Biochemist: A tryptophan sits on a helix in this site, with arginines and a lysine nearby. The target is an OmpR/PhoB-type domain-containing protein from Actinomycetota, and the binder is an antibody Fv.

The target sequence is: MQRRGRGAPEEVPSITVGSLVINPQQRDVRLDGVPIRLTRREFDVLAYLAGRVGRVVSRRELLTQVWQQDRIGEEQTIDVHISWLRRKLGETAAAPRFLHTVRGVGVKLVEPE

The starting design is: VH: QVQLQQSGPRLVRPSQTLSLTCAISGDSISNSRDYWSWIRQSPSRGLEWLGRTFYDGSWQNYYAVSVKSRITVNPDTSRNQFTLQLNSVTPEDTALYYCARDTFERPSNYFIAYWGQGTLVTVSS VL: QSALTQPASVSGSPGQSITISCTGTSSDVEDLDSASWYQQHPDKAPKVLLYDVDKRPSGVSSRFSGSKSGNTASLTISGLQAEDQADYHCSSDGFDGSWVFGGGTKLTVL

In silico complex, binder last:
Amino acid sequence: MQRRGRGAPEEVPSITVGSLVINPQQRDVRLDGVPIRLTRREFDVLAYLAGRVGRVVSRRELLTQVWQQDRIGEEQTIDVHISWLRRKLGETAAAPRFLHTVRGVGVKLVEPE
Amino acid sequence: QVQLQQSGPRLVRPSQTLSLTCAISGDSISNSRDYWSWIRQSPSRGLEWLGRTFYDGSWQNYYAVSVKSRITVNPDTSRNQFTLQLNSVTPEDTALYYCARDTFERPSNYFIAYWGQGTLVTVSS
Amino acid sequence: QSALTQPASVSGSPGQSITISCTGTSSDVEDLDSASWYQQHPDKAPKVLLYDVDKRPSGVSSRFSGSKSGNTASLTISGLQAEDQADYHCSSDGFDGSWVFGGGTKLTVL
């Protein structure tokens, strides 16, 4: 992503993952057309994963990229935010749809089958 | 209707472990929606969140940084309750302790919907 | 020091409206989108009045309303009643997934 002048038109496309639509410009999320209210950090985590659909992202990578790597040893923060996201998306770790944990590696966002 | 009932000793000596129990009725502690928290209140610090436990296919915990080295929150699914253990207490741990149920109503964020009745714990010799 | 700042006390007369503020004062608390408010009468547990800034659980009077501007959430109580005399606590999630509380506000009904 390149630098652009303030106020210049910049297309920031919505990200669609199945029925999940993420609008980075307006910081808006919809599931099956219904808005989902997210906290700031929940949105940033979801958007990061949505930019890398299918890729397993580690807790440390999320801390580094979303929390700016200044909270060493705080991987449980990621687990809390993933847990909140799952419940707001209508799923659980035991019955995942969009958010899949890869044990010992991290979490990925996928399009549900 | 969900209810939270607390029990445990009200007087604890310095350096000992504070232990409290919160019994849940009206829902399962292992439901995959809710979080189960401990919160305390003192005149000097006001309300202070201590930590939570929750079930998401396995049991998870998250603790406040201020007490992380001394706290354990344990679920007990067979008794539908959860406990607080706070080690090495000092008089500064004297407070009114609450258990609580955090939930949300789609499409909301989480909030603390239910509070236990409170247990005043005094740490004194 | 709490990351959320509330006035220590406010007062009002029956029938008036009052507003209690809750301001985020550190990087651990941002825009208060998850702000919640709890009412606590003496010797009672807190009870939720508002969540998500302005949403009321079932059974909470419409006299209680909430708003937010920037890093400040506000609780407004209209048509003040003697029974509103209590402590009021704001809360928000922290960036790390904790809960953060304000120091509380004692409301006196004159």
């Amino acid at each position: 992503m390149q630098r652009r002048g303030r106020g210049a038109p910049e297309e920031v496309p919505s990200i669609t993952v199945g029925s999940l639509v993420i609008n980075p410009q307006q910081r808006d999320v919809r599931l099956d057309g219904v808005p989902i209210r997210l906290t700031r950090r929940e949105f940033d985590v979801l958007a990061y994963l949505a930019g890398r659909v299918g890729r397993v992202v580690s807790r440390r990578e999320l801390l580094t990229q979303v929390w700016q790597q200044d909270r060493i040893g705080e991987e449980q923060t990621i687990d809390v935010h993933i847990s909140w996201l799952r419940r707001k998306l209508g799923e659980t770790a035991a019955a995942p749809r969009f958010l899949h944990t890869v044990r010992g590696v991290g979490v990925k966002l996928v399009e549900p089958e | 209707q969900v209810q939270l009932q607390q029990s445990g000793p009200r007087l604890v000596r310095p350096s000992q472990t504070l232990s409290l129990t919160c019994a849940i009725s009206g829902d399962s502690i292992s439901n995959s929606r809710d979080y189960w928290s401990w919160i305390r209140q003192s005149p000097s610090r006001g309300l202070e969140w201590l930590g939570r436990t929750f079930y998401d296919g396995s049991w998870q915990n998250y603790y406040a940084v201020s007490v992380k080295s001394r706290i354990t929150v344990n679920p007990d699914t067979s008794r539908n309750q959860f406990t607080l253990q706070l080690n090495s207490v000092t008089p500064e741990d004297t407070a009114l302790y609450y258990c609580a149920r955090d939930t949300f109503e789609r499409p909301s964020n989480y909030f603390i919907a239910y509070w236990g009745q409170g247990t005043l714990v005094t740490v004194s010799s | 020091q709490s990351a959320l700042t509330q006035p220590a006390s406010v007062s009002g007369s029956p029938g008036q409206s009052i507003t209690i503020s809750c301001t985020g004062t550190s990087s651990d608390v941002e825009d208060l989108d998850s702000a919640s408010w709890y009412q606590q009468h003496p010797d009672k547990a807190p009870k939720v009045l508002l969540y998500d800034v302005d949403k009321r659980p079932s059974g909470v009077s419409s006299r209680f309303s909430g708003s937010k501007s920037g890093n400040t959430a506000s609780l407004t109580i209209s048509g003040l009643q003697a029974e509103d005399q209590a402590d009021y606590h704001c809360s928000s999630d922290g960036f790390d997934g904790s809960w953060v509380f304000g120091g509380g506000t004692k409301l006196t009904v004159l």

Structural biologist: All the structures and binding effects here are computed, not measured. Numbering is sequential along each chain. Binder residues carry VH or VL, and the rest are the target's. Each candidate is compared with the baseline, the best design so far.

Biochemist: Does changing VH aspartate 34 to glutamate give tighter binding than the starting design?

Structural biologist: No, predicted binding is less tight. In CDR-H1, VH Asp34 has no stable target contact, and glutamate only grazes Arg87. Hydrogen bonds appear elsewhere, but the salt bridge from VH Asp56 to Arg87 disappears, which may explain the drop.

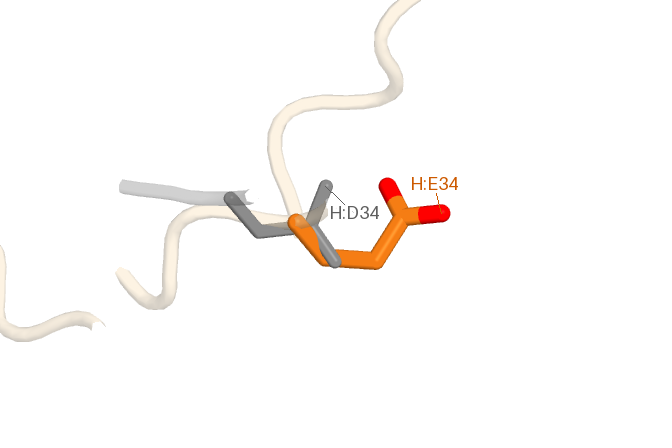
VH aspartate 34 to glutamate, old side chain gray and new orange, with no target residue (blue in the close-ups) near enough to draw. In every panel, a dashed line is a polar contact in that particular model; the text goes by what most predictions agree on, which may be fewer bonds.

Biochemist: So if I change VH arginine 33 to leucine, does binding go down?

Structural biologist: No, it is predicted to hold steady, and the baseline stays. Either side chain at this CDR-H1 position only brushes Arg87, so removing the positive charge probably relieves little repulsion.

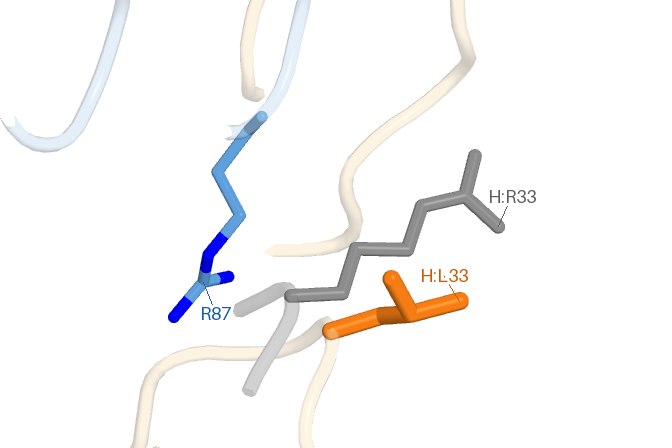
VH arginine 33 to leucine, with target Arg87.

Biochemist: Briefly, what is the expected effect of VH proline 107 to threonine with VL aspartate 93 to leucine?

Structural biologist: It is expected to enhance binding, and this candidate becomes the baseline. In CDR-H3, VH Pro107 has a backbone hydrogen bond with Arg37, whereas threonine makes only glancing contacts. In CDR-L3, VL Asp93 hardly reaches Thr39 and Trp84, whereas leucine rests against Trp84. A hydrophobic side chain plausibly suits that ring better than a carboxylate, but neither substitution is tested alone.

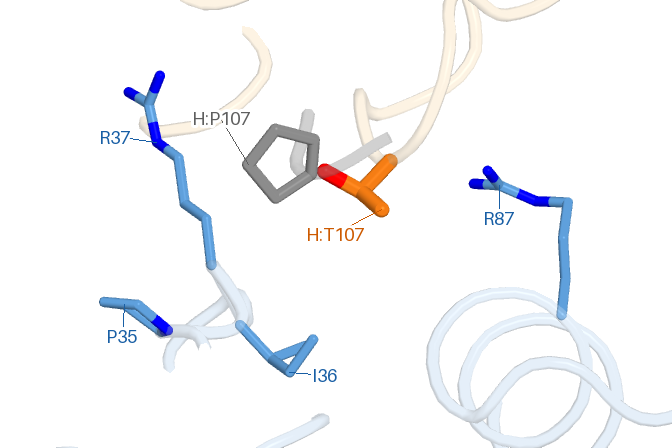
VH proline 107 to threonine, with target Pro35, Ile36, Arg37 and Arg87.

Biochemist: Would VL glutamate 30 to aspartate hurt the binder's grip?

Structural biologist: No, modelled binding holds steady, and the baseline keeps glutamate. In CDR-L1, VL Glu30 forms salt bridges with Arg40 and Arg41, while the shorter aspartate only skims Thr39 and Arg40. VL Phe95 gains a backbone hydrogen bond to Trp67, which might offset the loss.

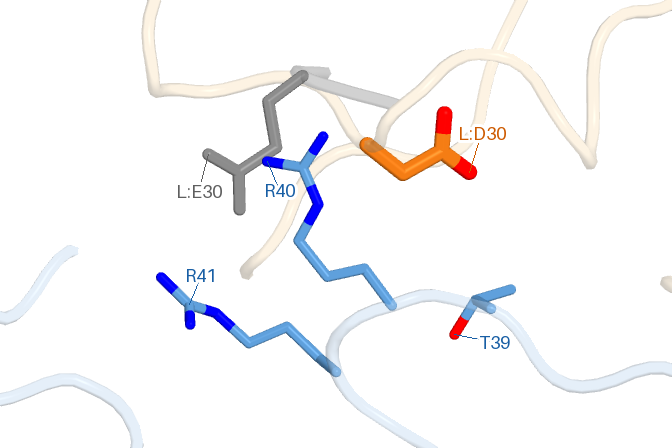
VL glutamate 30 to aspartate, with target Thr39, Arg40 and Arg41.

Biochemist: Might VL phenylalanine 95 to proline, with VL aspartate 96 to asparagine, bind more poorly?

Structural biologist: No, similar binding is expected, and neither is kept. In CDR-L3, VL Phe95 lies against Trp67, Ile72 and Thr77, and proline trades that packing for a backbone hydrogen bond to His81. VL position 96 remains at the fringe of Thr77 and Val80. The phenyl ring appears replaceable.

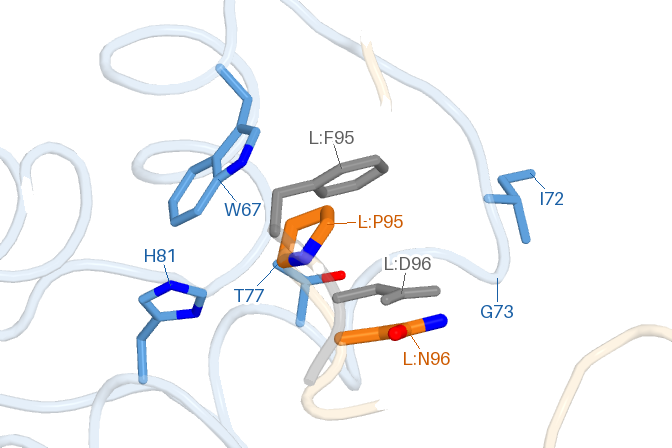
VL phenylalanine 95 to proline and VL aspartate 96 to asparagine, with target Trp67, Ile72, Thr77 and His81.

Biochemist: With VL valine 53 to glutamate, does the binder hold the target more tightly than the baseline does?

Structural biologist: No, predicted binding is weaker. In CDR-L2, VL Val53 scarcely meets Arg37, and glutamate makes a salt bridge with it. However, neighbouring VL Asp52 loses its backbone hydrogen bond to that arginine. The adjacent acids may compete for the same partner.

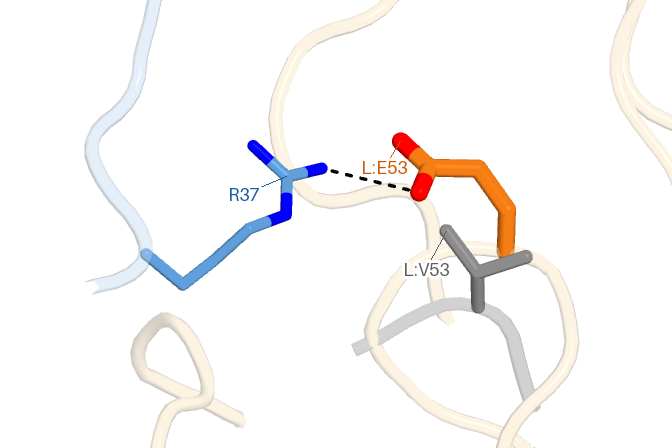
VL valine 53 to glutamate, with target Arg37.

Biochemist: Does VH phenylalanine 104 to histidine, with VL phenylalanine 95 to aspartate, bind more tightly?

Structural biologist: No, less tightly in the prediction. In CDR-H3, VH Phe104 leans on Arg87, and histidine holds no lasting contact. VL Asp95 exchanges the ring's packing for salt bridges with Arg40 and Arg41 and a backbone hydrogen bond to Trp67, while VL Glu30 loses its bridge to Arg41. Either substitution could be responsible.

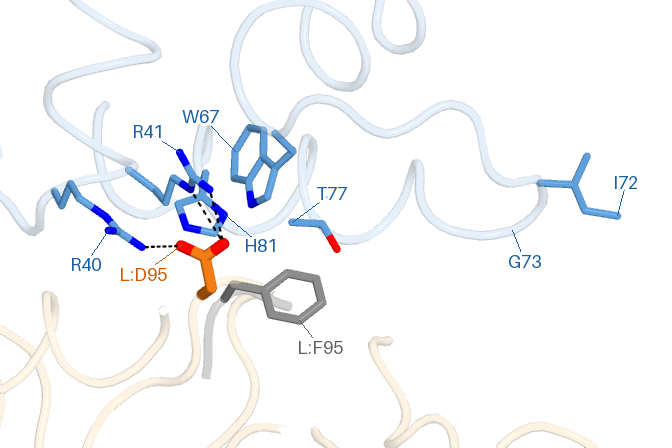
VL phenylalanine 95 to aspartate, with target Arg40, Arg41, Trp67, Ile72 and Thr77.

Biochemist: If I introduce VL phenylalanine 95 to asparagine, does binding go down?

Structural biologist: No, computed binding goes up, and this becomes the baseline. Asparagine gives up the packing against Ile72 and Thr77, but stays against Trp67 and hydrogen bonds to it. VL Asp96 also gains a backbone hydrogen bond to Gln76. A small, neutral amide seems to suit this spot by combining close contact with polar bonding.

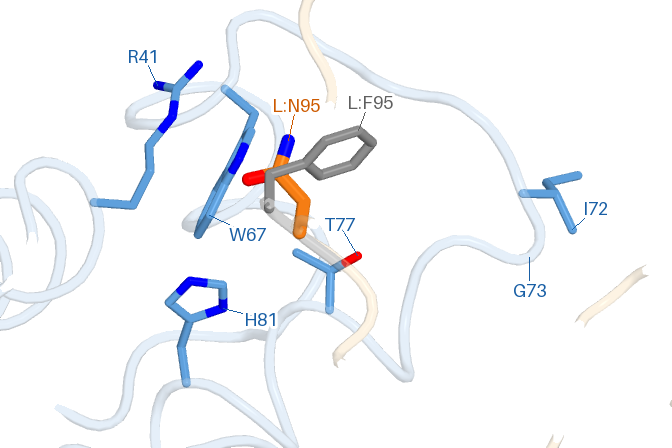
VL phenylalanine 95 to asparagine, with target Trp67, Ile72 and Thr77.

Biochemist: In short, what should I expect from VH tyrosine 35 to methionine?

Structural biologist: It is expected to diminish binding greatly. In CDR-H1, VH Tyr35 hydrogen bonds to Trp84. Methionine touches that ring but has no hydroxyl. The binder shifts, and VL Asp33 loses contacts with Thr39 and Arg40, suggesting that the tyrosine helps position the whole Fv.

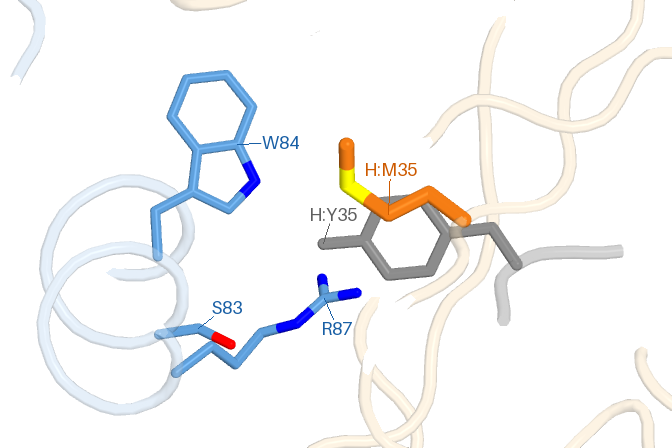
VH tyrosine 35 to methionine, with target Ser83, Trp84 and Arg87.

Biochemist: Would VH serine 32 to threonine, together with VH tyrosine 35 to methionine, hurt the grip?

Structural biologist: Yes, it is predicted to weaken binding. In CDR-H1, VH Thr32 makes a backbone hydrogen bond to Arg87, where serine has no persistent contact. Methionine again replaces the hydrogen bond to Trp84 with packing, and the binder moves. The loss is smaller than with methionine alone, so threonine may partly compensate.

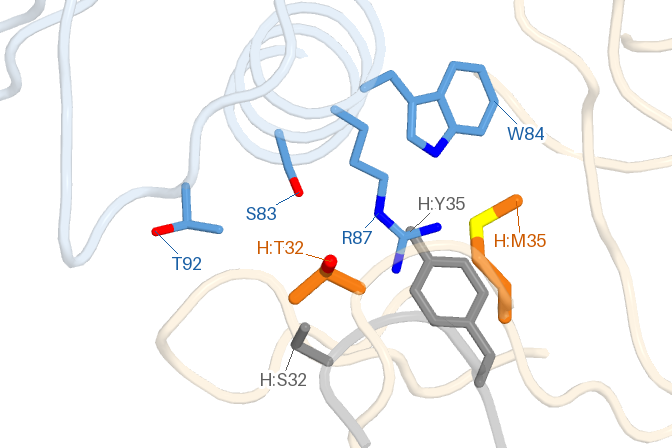
VH serine 32 to threonine and VH tyrosine 35 to methionine, with target Ser83, Trp84, Arg87 and Thr92.

Biochemist: Might VL glutamate 30 to aspartate bind more poorly on the present baseline?

Structural biologist: No, binding is expected to be similar, so glutamate stays. This time both acids bridge to Arg40 and Arg41. Side-chain length seems to matter little here.

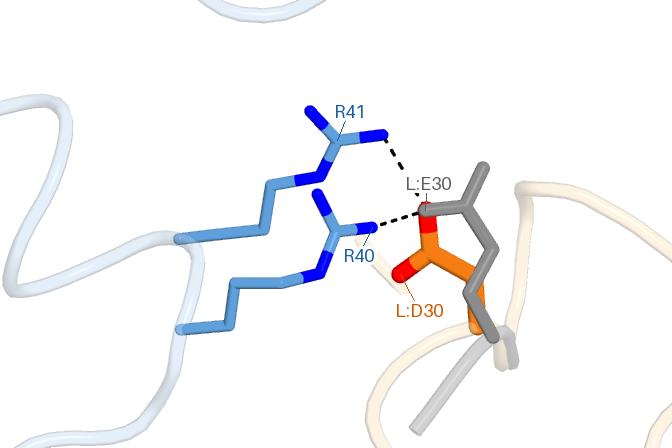
VL glutamate 30 to aspartate, with target Arg40 and Arg41.

Biochemist: Against this target, does VH glycine 57 to methionine bind more tightly than the baseline?

Structural biologist: No, modelled binding is weaker. In CDR-H2, VH Gly57 has no consistent contact, while methionine reaches the loop residues Ala93 and Ala94. The binder shifts, however, and VL Asp31 and VL Asp33 lose contacts around Arg40. The new packing apparently fails to repay those losses.

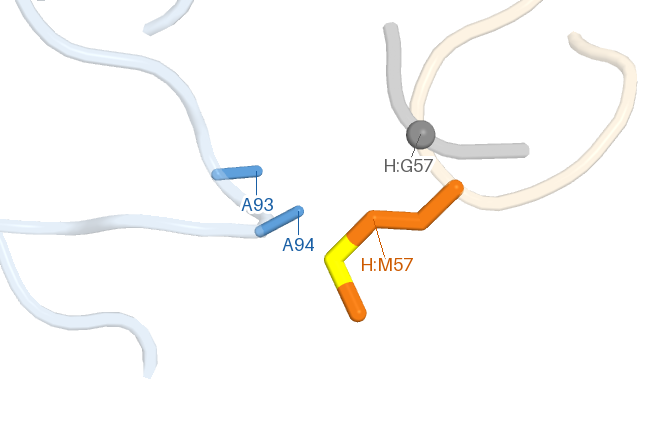
VH glycine 57 to methionine, with target Ala93 and Ala94.

Biochemist: Does combining VH tyrosine 35 to methionine with VL glutamate 30 to aspartate tighten binding?

Structural biologist: No, predicted binding is far weaker. VL Asp30 retains the bridges to Arg40 and Arg41, but VH Met35 lacks the hydrogen bond to Trp84, and the binder moves again. The single substitutions point to methionine as the cause.

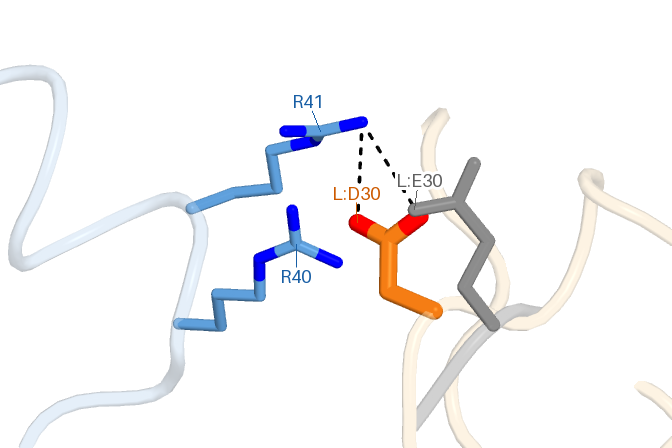
VL glutamate 30 to aspartate in the combined candidate, with target Arg40 and Arg41.

Biochemist: So if I introduce VL aspartate 96 to threonine, does binding go down?

Structural biologist: Yes, it is predicted to drop. This CDR-L3 residue's backbone hydrogen bond moves from Gln76 to Thr77, against which threonine also settles. Meanwhile VL Asp31 loses its salt bridge to Arg40, and VL Asp33 loses contacts with Thr39 and Arg40. Those losses may outweigh the gains.

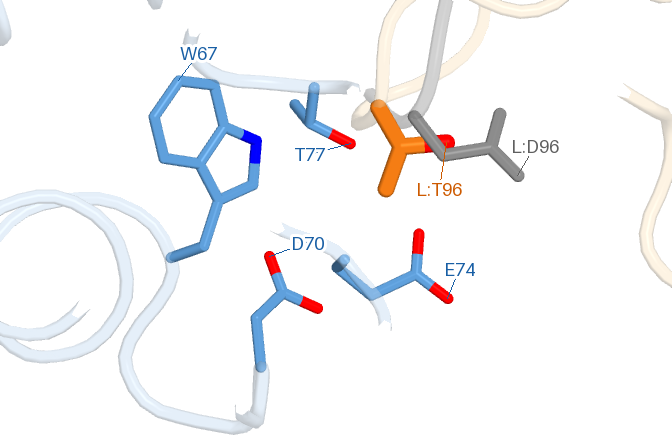
VL aspartate 96 to threonine, with the old binder overlaid on the new pose, beside target Trp67, Asp70, Glu74 and Thr77.

Biochemist: What is the expected effect of VH phenylalanine 104 to isoleucine with VH tyrosine 110 to aspartate?

Structural biologist: It is expected to diminish binding sharply. In CDR-H3, isoleucine keeps phenylalanine's contact with Arg87 and adds Trp84 and Lys88. VH Tyr110 lies against Trp84 and Arg87, whereas aspartate holds on to neither. Losing that ring is a plausible cause, though the pair cannot be separated.

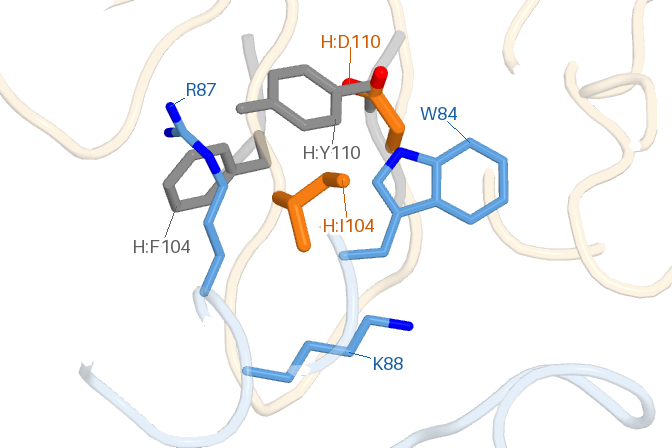
VH phenylalanine 104 to isoleucine and VH tyrosine 110 to aspartate, with target Trp84, Arg87 and Lys88.

Biochemist: Which design comes out best overall?

Structural biologist: The one carrying VH proline 107 to threonine, VL aspartate 93 to leucine and VL phenylalanine 95 to asparagine. It is predicted to bind far better than the start, with a confidently modelled interface.

Its sequence is: VH: QVQLQQSGPRLVRPSQTLSLTCAISGDSISNSRDYWSWIRQSPSRGLEWLGRTFYDGSWQNYYAVSVKSRITVNPDTSRNQFTLQLNSVTPEDTALYYCARDTFERTSNYFIAYWGQGTLVTVSS VL: QSALTQPASVSGSPGQSITISCTGTSSDVEDLDSASWYQQHPDKAPKVLLYDVDKRPSGVSSRFSGSKSGNTASLTISGLQAEDQADYHCSSLGNDGSWVFGGGTKLTVL

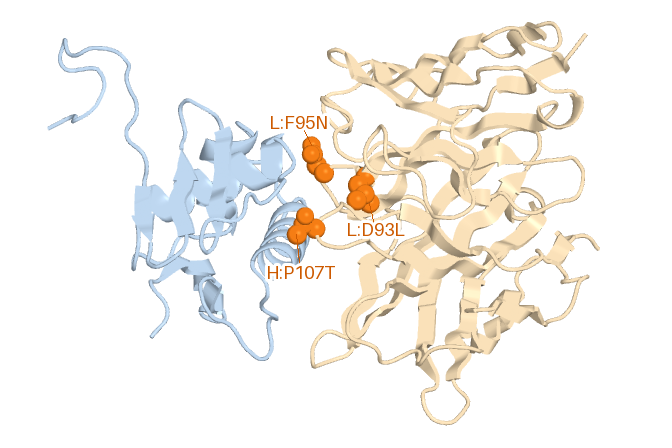
The final complex, target pale blue and binder pale orange, with side chains that differ from the start as orange spheres.

Biochemist: What does this target want from a binder?

Structural biologist: Around Trp84 and Arg87, the predictions favor a hydrogen-bonding tyrosine at VH 35. They also favor aromatic rings at VH 104 and VH 110, leucine at VL 93 and threonine at VH 107, although that evidence comes from paired substitutions. At Trp67, they favor a small, neutral amide at VL 95.

Acids meet the target's arginines: glutamate or aspartate at VL 30 for Arg40 and Arg41, VL Asp31 and VL Asp33 around Arg40, and VL Asp52 at Arg37. The predictions disfavor an extra acid at VL 53. They also disfavor methionine at VH 35 or VH 57 and threonine at VL 96, each of which gains local packing while CDR-L1 loses contacts around Arg40.